User: How can a small helical protein grip a surface that mixes an exposed aromatic ring, small residues offering little to hold, and charged arginines? That is the problem at this site on a bacterial sulfurtransferase.

The target sequence is: MITKKINQNKEKYMAGINDLIKAGAKVVDVRSPDEYGDEHFKGAINIPVDQVQNRLGDFGDKSAPIIVYCASGARSAFAARILKTAGYANVTNAGGLYDMPGF

The starting minibinder, 69 residues long, is: SERERKAADLPFFQEQYAQNRDNPEMLRILLEEFEDHREAIGDVLTDEADRRALGELGRALREQARRLQ

Folding the sequences together gives this model.
């Protein structure tokens, strides 16, 4: 029962992310350049988490949808909080690369 | 594996603390994220030295954030 409810919530959350991607959300991989070069979500740009504060302008319009992901979710959660603190209104933490839709 | 990827969060938070310890805004953001992940990180650490390091990092973050207020 609890496991089924968790799976239903994850499926709904991932469907929402997929819809944002289809609508043109900017997908940002906040892992290292080496991790990105080895494997990444198709169409994602790489802004390593250590560079996010110094490259805020690379995320585009503050109201536009942005999806961030990393390996395990911690770097992307940190990146998302940095962005939200800087006024980015529509930031979604997708967790890890293997949590991304269809990956 | 997912456990291995989650265990790597400990050195990530340690590095971010070192980089941001004198920046009050960044440290506050880091502390909030650390507290959200602390239990899950601890659950996957098997080395006692790593578990001690996790606890030490938490105390250092909270103490430094308080000092800079």
């Amino acid at each position: 029962m609890i496991t089924k409810k968790i799976n239903q919530n994850k499926e709904k959350y991932m469907a929402g992310i997929n819809d944002l991607i289809k609508a043109g959300a900017k997908v940002v991989d906040v892992r290292s350049p080496d991790e990105y070069g080895d494997e990444h979500f198709k169409g994602a740009i790489n802004i390593p988490v250590d560079q996010v504060q110094n490259r805020l302008g690379d995320f585009g319009d503050k109201s536009a949808p942005i999806i961030v992901y990393c390996a395990s979710g911690a770097r992307s959660a940190f990146a998302a909080r940095i962005l939200k603190t800087a006024g980015y209104a529509n930031v979604t933490n997708a967790g890890g690369l293997y949590d991304m839709p269809g990956f | 594996s997912e456990r291995e990827r989650k265990a790597a969060d400990l050195p990530f938070f340690q590095e971010q603390y070192a980089q941001n310890r004198d920046n009050p805004e960044m440290l506050r953001i880091l502390l909030e994220e650390f507290e959200d992940h602390r239990e899950a990180i601890g659950d996957v650490l098997t080395d006692e030295a790593d578990r001690r390091a996790l606890g030490e990092l938490g105390r250092a973050l909270r103490e430094q954030a308080r000092r800079l207020q």

Expert: It has to cover the nonpolar surface while leaving the polar groups a partner or access to water. The starting binder lays helices 1 and 2 around target Phe78. Helix 1 also reaches the target loop containing Ser72, and helix 2 presents acidic side chains to target Arg81. All the structures and binding outcomes here are computed, and none is measured.

User: Does R66A give this binder better affinity than the starting design has?

Expert: No, predicted affinity is about equal. Binder Arg66 sits on helix 3, and neither it nor the alanine makes a lasting contact with the target. The mutation is not kept.

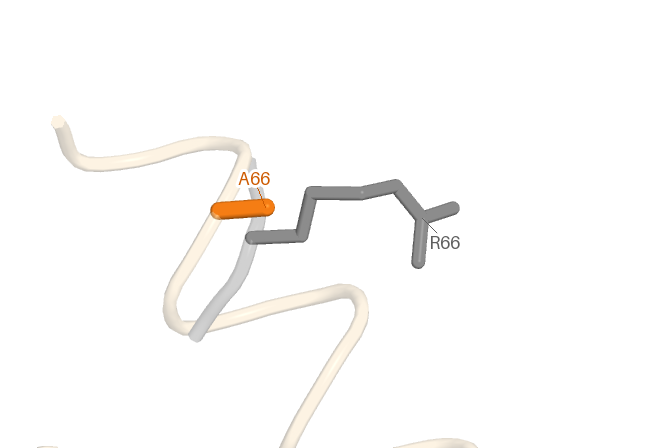
R66A has no target residue close enough to draw; close-ups show the old side chain in gray, the new one in orange and target residues in blue. In every panel, a dashed line is a polar contact in that particular model; the text follows the consensus of the predictions, so the two can differ.

User: Does F12W+H37M make it a better binder?

Expert: No, a far worse one in the prediction. Binder Phe12 on helix 1 nestles against target Val49, Arg75 and Phe78, while His37 on helix 2 rests on target Ala74. The mutant cannot be placed reliably on the target. Tryptophan may be too bulky, but either mutation could be responsible.

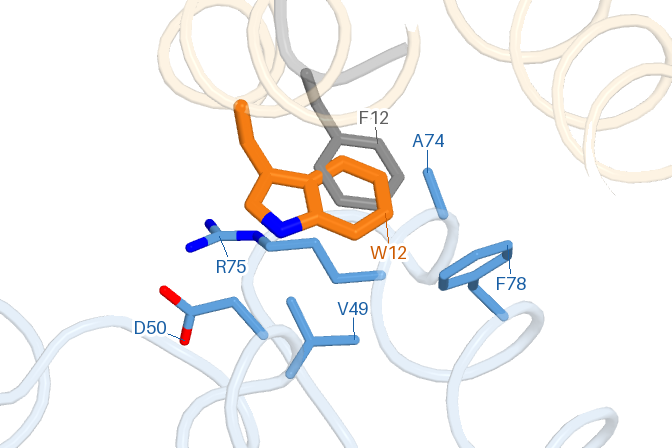
F12W is shown with target Val49, Asp50, Ala74, Arg75 and Phe78.

User: Which direction does binding move with E25D?

Expert: Nowhere; predicted binding stays flat. Binder Glu25 on helix 2 only grazes target Thr85. The shorter aspartate keeps the charge and gives up that touch, which apparently contributes little.

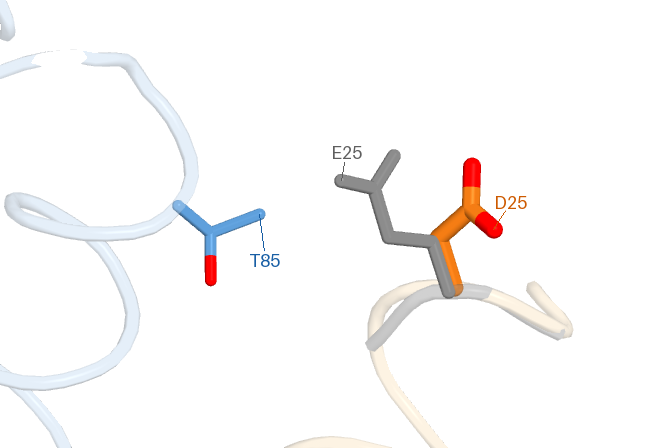
E25D is shown with target Thr85.

User: Does F12L+R28K improve affinity?

Expert: No, predicted affinity is far poorer. Leucine removes the ring that binder Phe12 sets among target Val49, Arg75 and Phe78, whereas lysine keeps the charge of binder Arg28, which merely brushes target Thr85. The lost ring is the likelier cause, though the mutations come together and no dependable bound structure emerges.

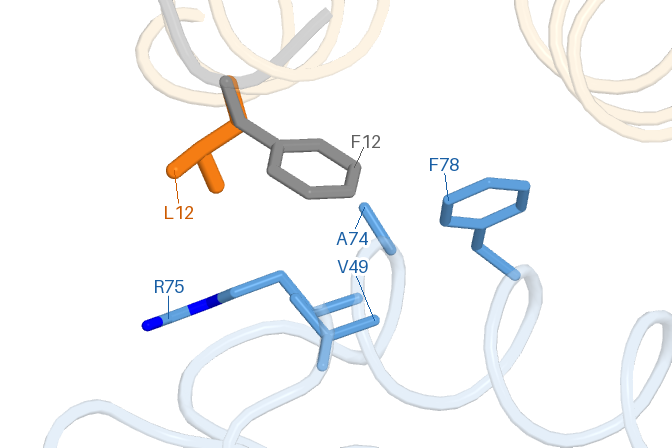
F12L appears with target Val49, Ala74, Arg75 and Phe78.

User: Is the R5L mutant a better binder?

Expert: No, it is predicted to be no different. Binder Arg5, early in helix 1, lies against Ala71 in the target loop. Leucine only skims Ala71 and Ser72, so neither the charge nor the closer packing seems essential.

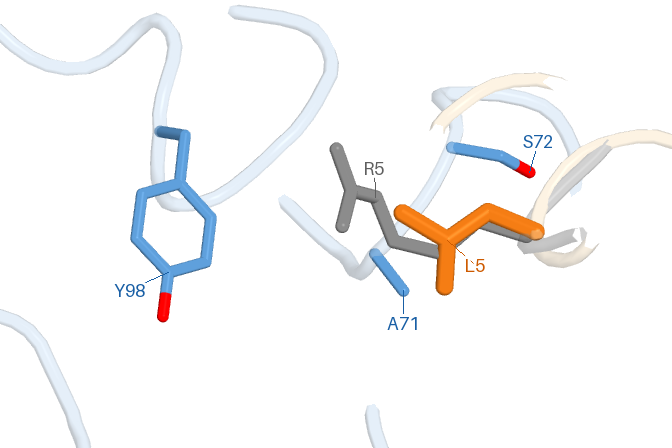
R5L appears with target Ala71, Ser72 and Tyr98.

User: Which way does binding go with R5I?

Expert: It stays level in the prediction. Isoleucine does settle against target Ala71 and Ser72, yet fares like arginine and leucine, suggesting a tolerant position. The starting design remains the best design so far.

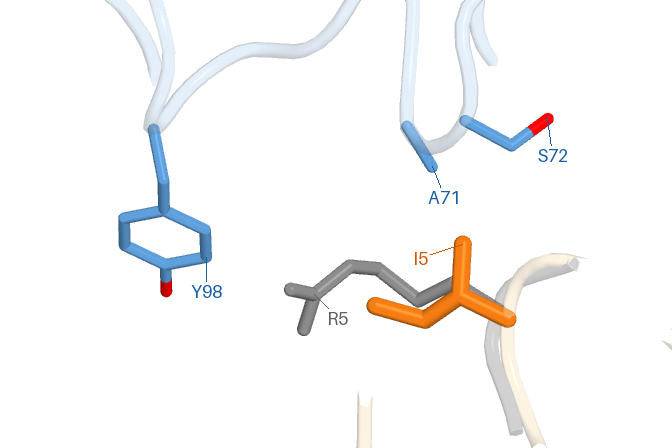
R5I is drawn with target Ala71, Ser72 and Tyr98.

User: Does Q16F+E33G give better affinity?

Expert: No, computed affinity is much poorer. Binder Gln16 on helix 1 touches target Phe78. Binder Glu33 on helix 2 lies against target Ala77, Phe78 and Arg81, forming a salt bridge with the arginine. Glycine removes that side chain and may loosen the helix, while phenylalanine might crowd Phe78. The mutant's placement is uncertain, and the two effects cannot be separated.

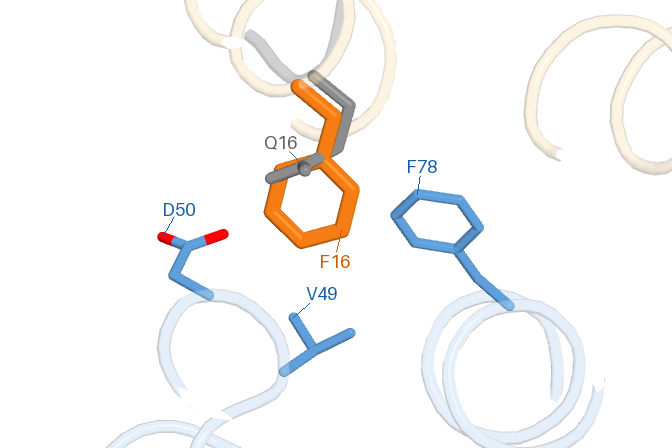
Q16F, with the mutant laid onto the earlier design's pose, is shown beside target Val49, Asp50 and Phe78.

User: Does Q16P make a better binder?

Expert: No, it is predicted to make a far worse one. Binder Gln16 leans on target Phe78, but the proline mutant has no trustworthy bound arrangement. Proline lacks the backbone hydrogen needed for helical hydrogen bonding, so it probably distorts helix 1.

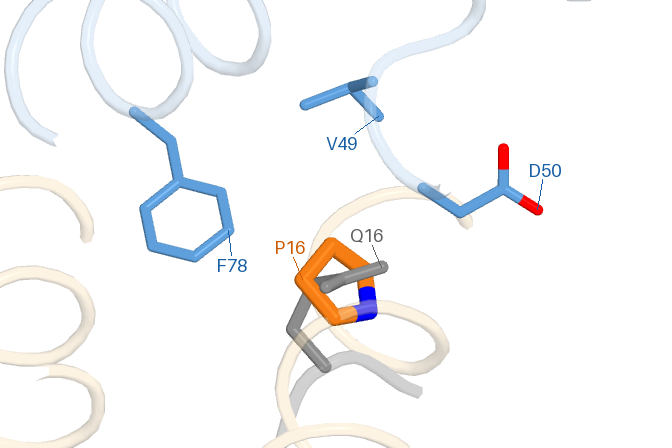
Q16P is shown with target Val49, Asp50 and Phe78.

User: Where does E25R take binding?

Expert: Nowhere, by the prediction. Arginine brushes target Thr85 just as binder Glu25 does. Since shortening the side chain and reversing its charge both leave things about the same, this position looks peripheral.

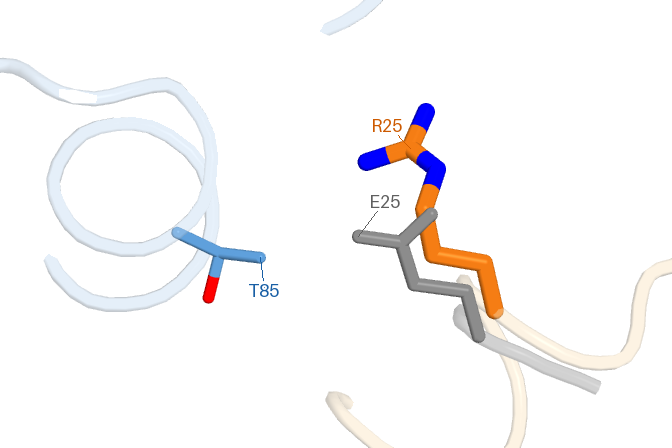
E25R appears beside target Thr85.

User: Does N20Y give better affinity than the best design so far?

Expert: Yes, better predicted affinity. Binder Asn20 on helix 1 has no stable contact with the target, whereas tyrosine reaches target Phe78. Its larger, aromatic side chain plausibly shields more of that ring from water. N20Y is carried forward.

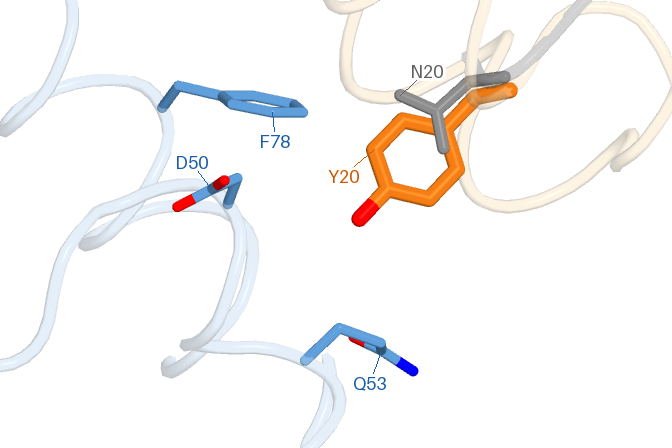
N20Y is drawn with target Asp50, Gln53 and Phe78.

User: Does adding F12W+H37F make a better binder?

Expert: No, a much worse one is predicted. Binder Phe12 now fits among target Val49, Ala74, Arg75 and Phe78, and binder His37 meets Ala74. The mutant's contacts are too uncertain to read. Both mutants containing Trp12 fare badly, which is consistent with crowding, but both also replace His37.

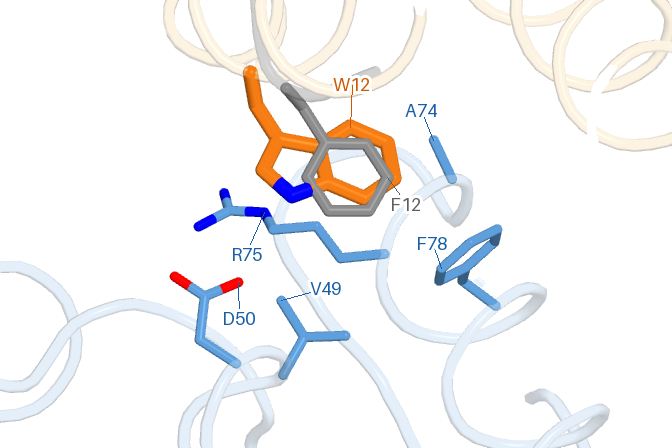
F12W appears among target Val49, Asp50, Ala74, Arg75 and Phe78.

User: Which direction does binding move with Q16M?

Expert: Sharply upward in the prediction. Binder Gln16 contacts target Phe78; methionine keeps that contact and also lies against target Asp50. It is similar in length and flexible, but lacks the polar amide, so it can probably fit beside the ring at a lower cost in shed water. Q16M joins N20Y in the best design so far.

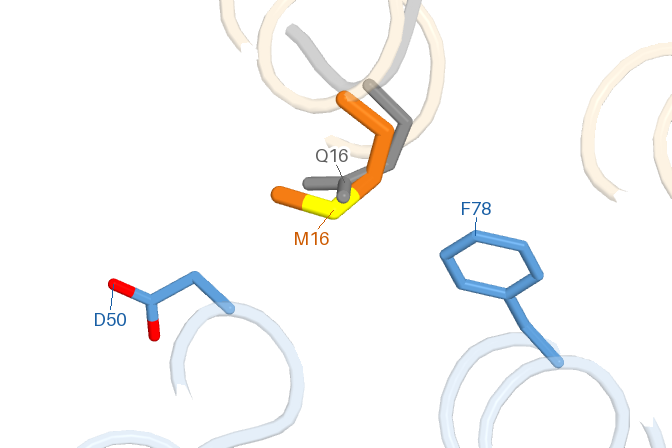
Q16M is shown with target Asp50 and Phe78.

User: Does H37T raise affinity?

Expert: No, modelled affinity is poorer. Binder His37 rests on target Ala74, and the shorter threonine holds no contact with the target. Binder Ile29 gains a contact with target Ile82, apparently without making up the loss.

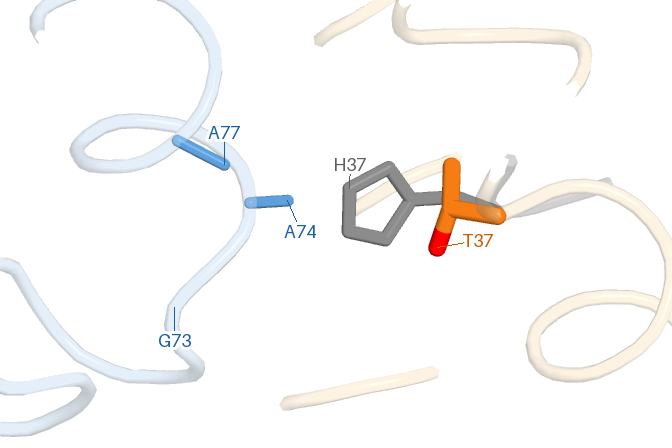
H37T is shown with target Gly73, Ala74 and Ala77.

User: Is the binder better with D9L?

Expert: No, it is predicted to be far worse. Binder Asp9 on helix 1 hydrogen-bonds to target Ser72 and touches Ala74. Leucine still touches Ala74 but cannot form the hydrogen bond, which suggests that this loop needs a polar partner.

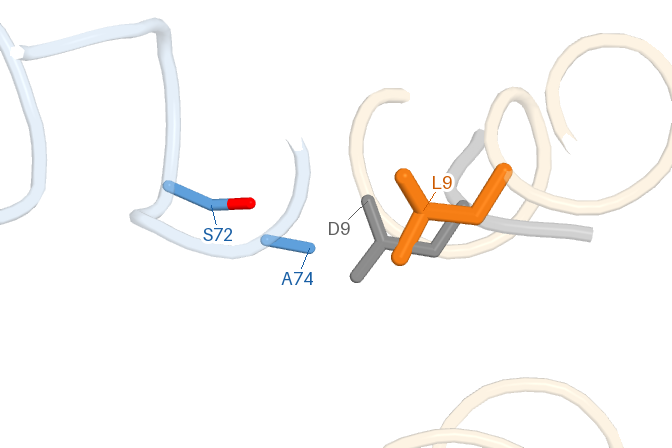
D9L appears with target Ser72 and Ala74.

User: Which way does F13W move binding?

Expert: Steeply downward, as computed. In the best design so far, binder Phe13 on helix 1 only grazes target Ala74, and tryptophan meets it more fully. The contacts therefore don't explain the drop; the larger ring might disturb the binder's own packing.

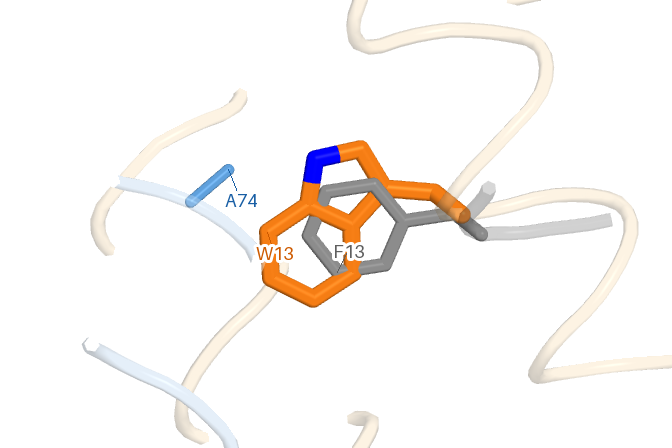
F13W is drawn beside target Ala74.

User: Does Y20N+G58A give better affinity?

Expert: No, far poorer predicted affinity. Returning binder Tyr20 to asparagine removes its contact with target Phe78, and binder Gln19 loses a hydrogen bond to the backbone of target Asp50, although binder Ile29 picks up target Ile82. Position 58 on helix 3 has no lasting target contact either way. Given the gain from N20Y alone, losing tyrosine is the likely cause.

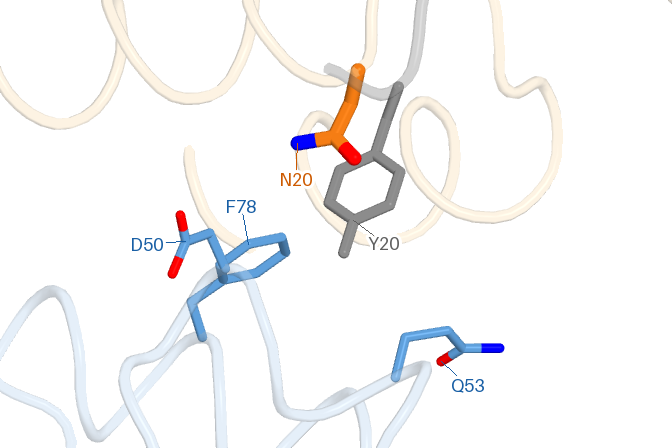
Y20N is shown with target Asp50, Gln53 and Phe78.

User: Does Q19K make a better binder?

Expert: No, the prediction is about the same. Lysine still lies against target Asp50 but loses the backbone hydrogen bond made by binder Gln19 on helix 1, and binder Met16 loses contact with Asp50 too. Those contacts may be dispensable, or attraction between lysine and aspartate may compensate. Gln19 stays.

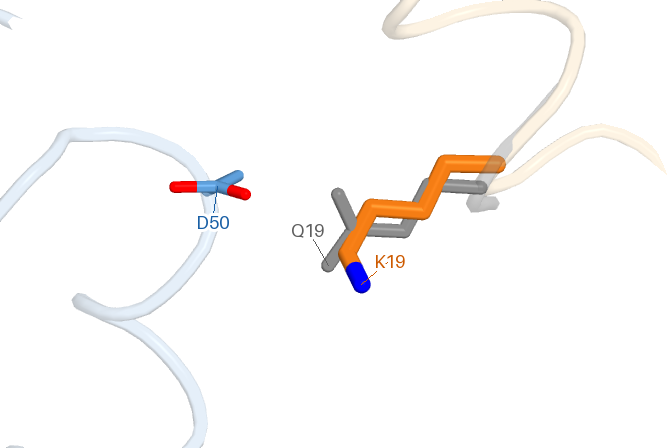
Q19K appears beside target Asp50.

User: Which direction does binding move with M26I+D36R?

Expert: Upward, according to the prediction. On helix 2, binder Met26 touches target Gln53 and Ile82, while isoleucine touches Gln53 and Phe78. Binder Tyr20 also gains target Gln53, and binder Ile29 loses target Thr85. D36R trades a salt bridge with target Arg81 for a nearby positive charge, and binder Arg28 now lies near Arg81 too. That would normally repel, so the new packing may outweigh an electrostatic cost, but neither mutation is tested alone. Both are carried forward.

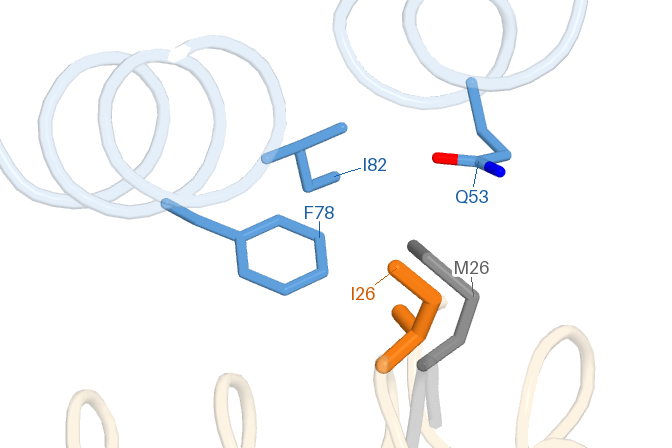
M26I is drawn with target Gln53, Phe78 and Ile82.

User: Does H37L give better affinity than the best design so far?

Expert: No, predicted affinity is far poorer. Like threonine, leucine loses the contact between binder His37 and target Ala74. Helix 1 contacts also change: binder Arg5 leaves target Ala71 and Tyr98, and target Val49 meets binder Met16 instead of Phe12. Binder Lys6 gains a hydrogen bond to the backbone of target Ser72, and binder Asp9 a salt bridge with target Arg75. The drop despite those gains suggests that His37 helps seat the binder.

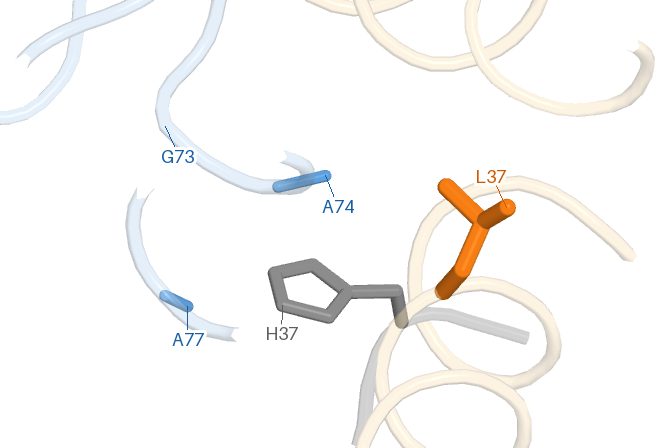
H37L appears with target Gly73, Ala74 and Ala77.

User: Which design is best overall?

Expert: The one carrying Q16M+N20Y+M26I+D36R. It is predicted to bind far better than the start, and its interface is modelled with confidence.

Its sequence is: SERERKAADLPFFQEMYAQYRDNPEILRILLEEFERHREAIGDVLTDEADRRALGELGRALREQARRLQ

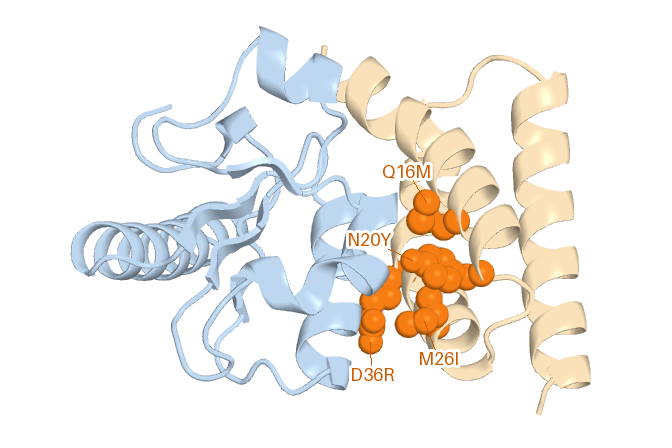
The whole final complex shows the target in pale blue and the binder in pale orange, with side chains that differ from the start as orange spheres.

User: What does this target want from a binder?

Expert: The predictions favor a largely nonpolar collar around target Phe78, formed by binder Phe12, Met16, Tyr20, Ile26, Ile29 and Leu30. The clearest support is for flexible methionine at position 16 and aromatic tyrosine at 20, since each improves predicted binding as a single mutation.

Near the target loop, they favor binder Asp9 as a hydrogen-bond partner for Ser72, with binder Phe13 and His37 against Ala74. Binder Glu32 and Glu33 keep salt bridges to target Arg81, while the acid at position 36 can go, at least alongside M26I. Binder positions 5, 19, 25 and 66 tolerate the substitutions tried.

The predictions argue against leucine at binder position 9, tryptophan at 13, proline at 16, and threonine or leucine at 37. They also favor leaving Phe12 and Glu33 in place, though that evidence comes only from paired mutations.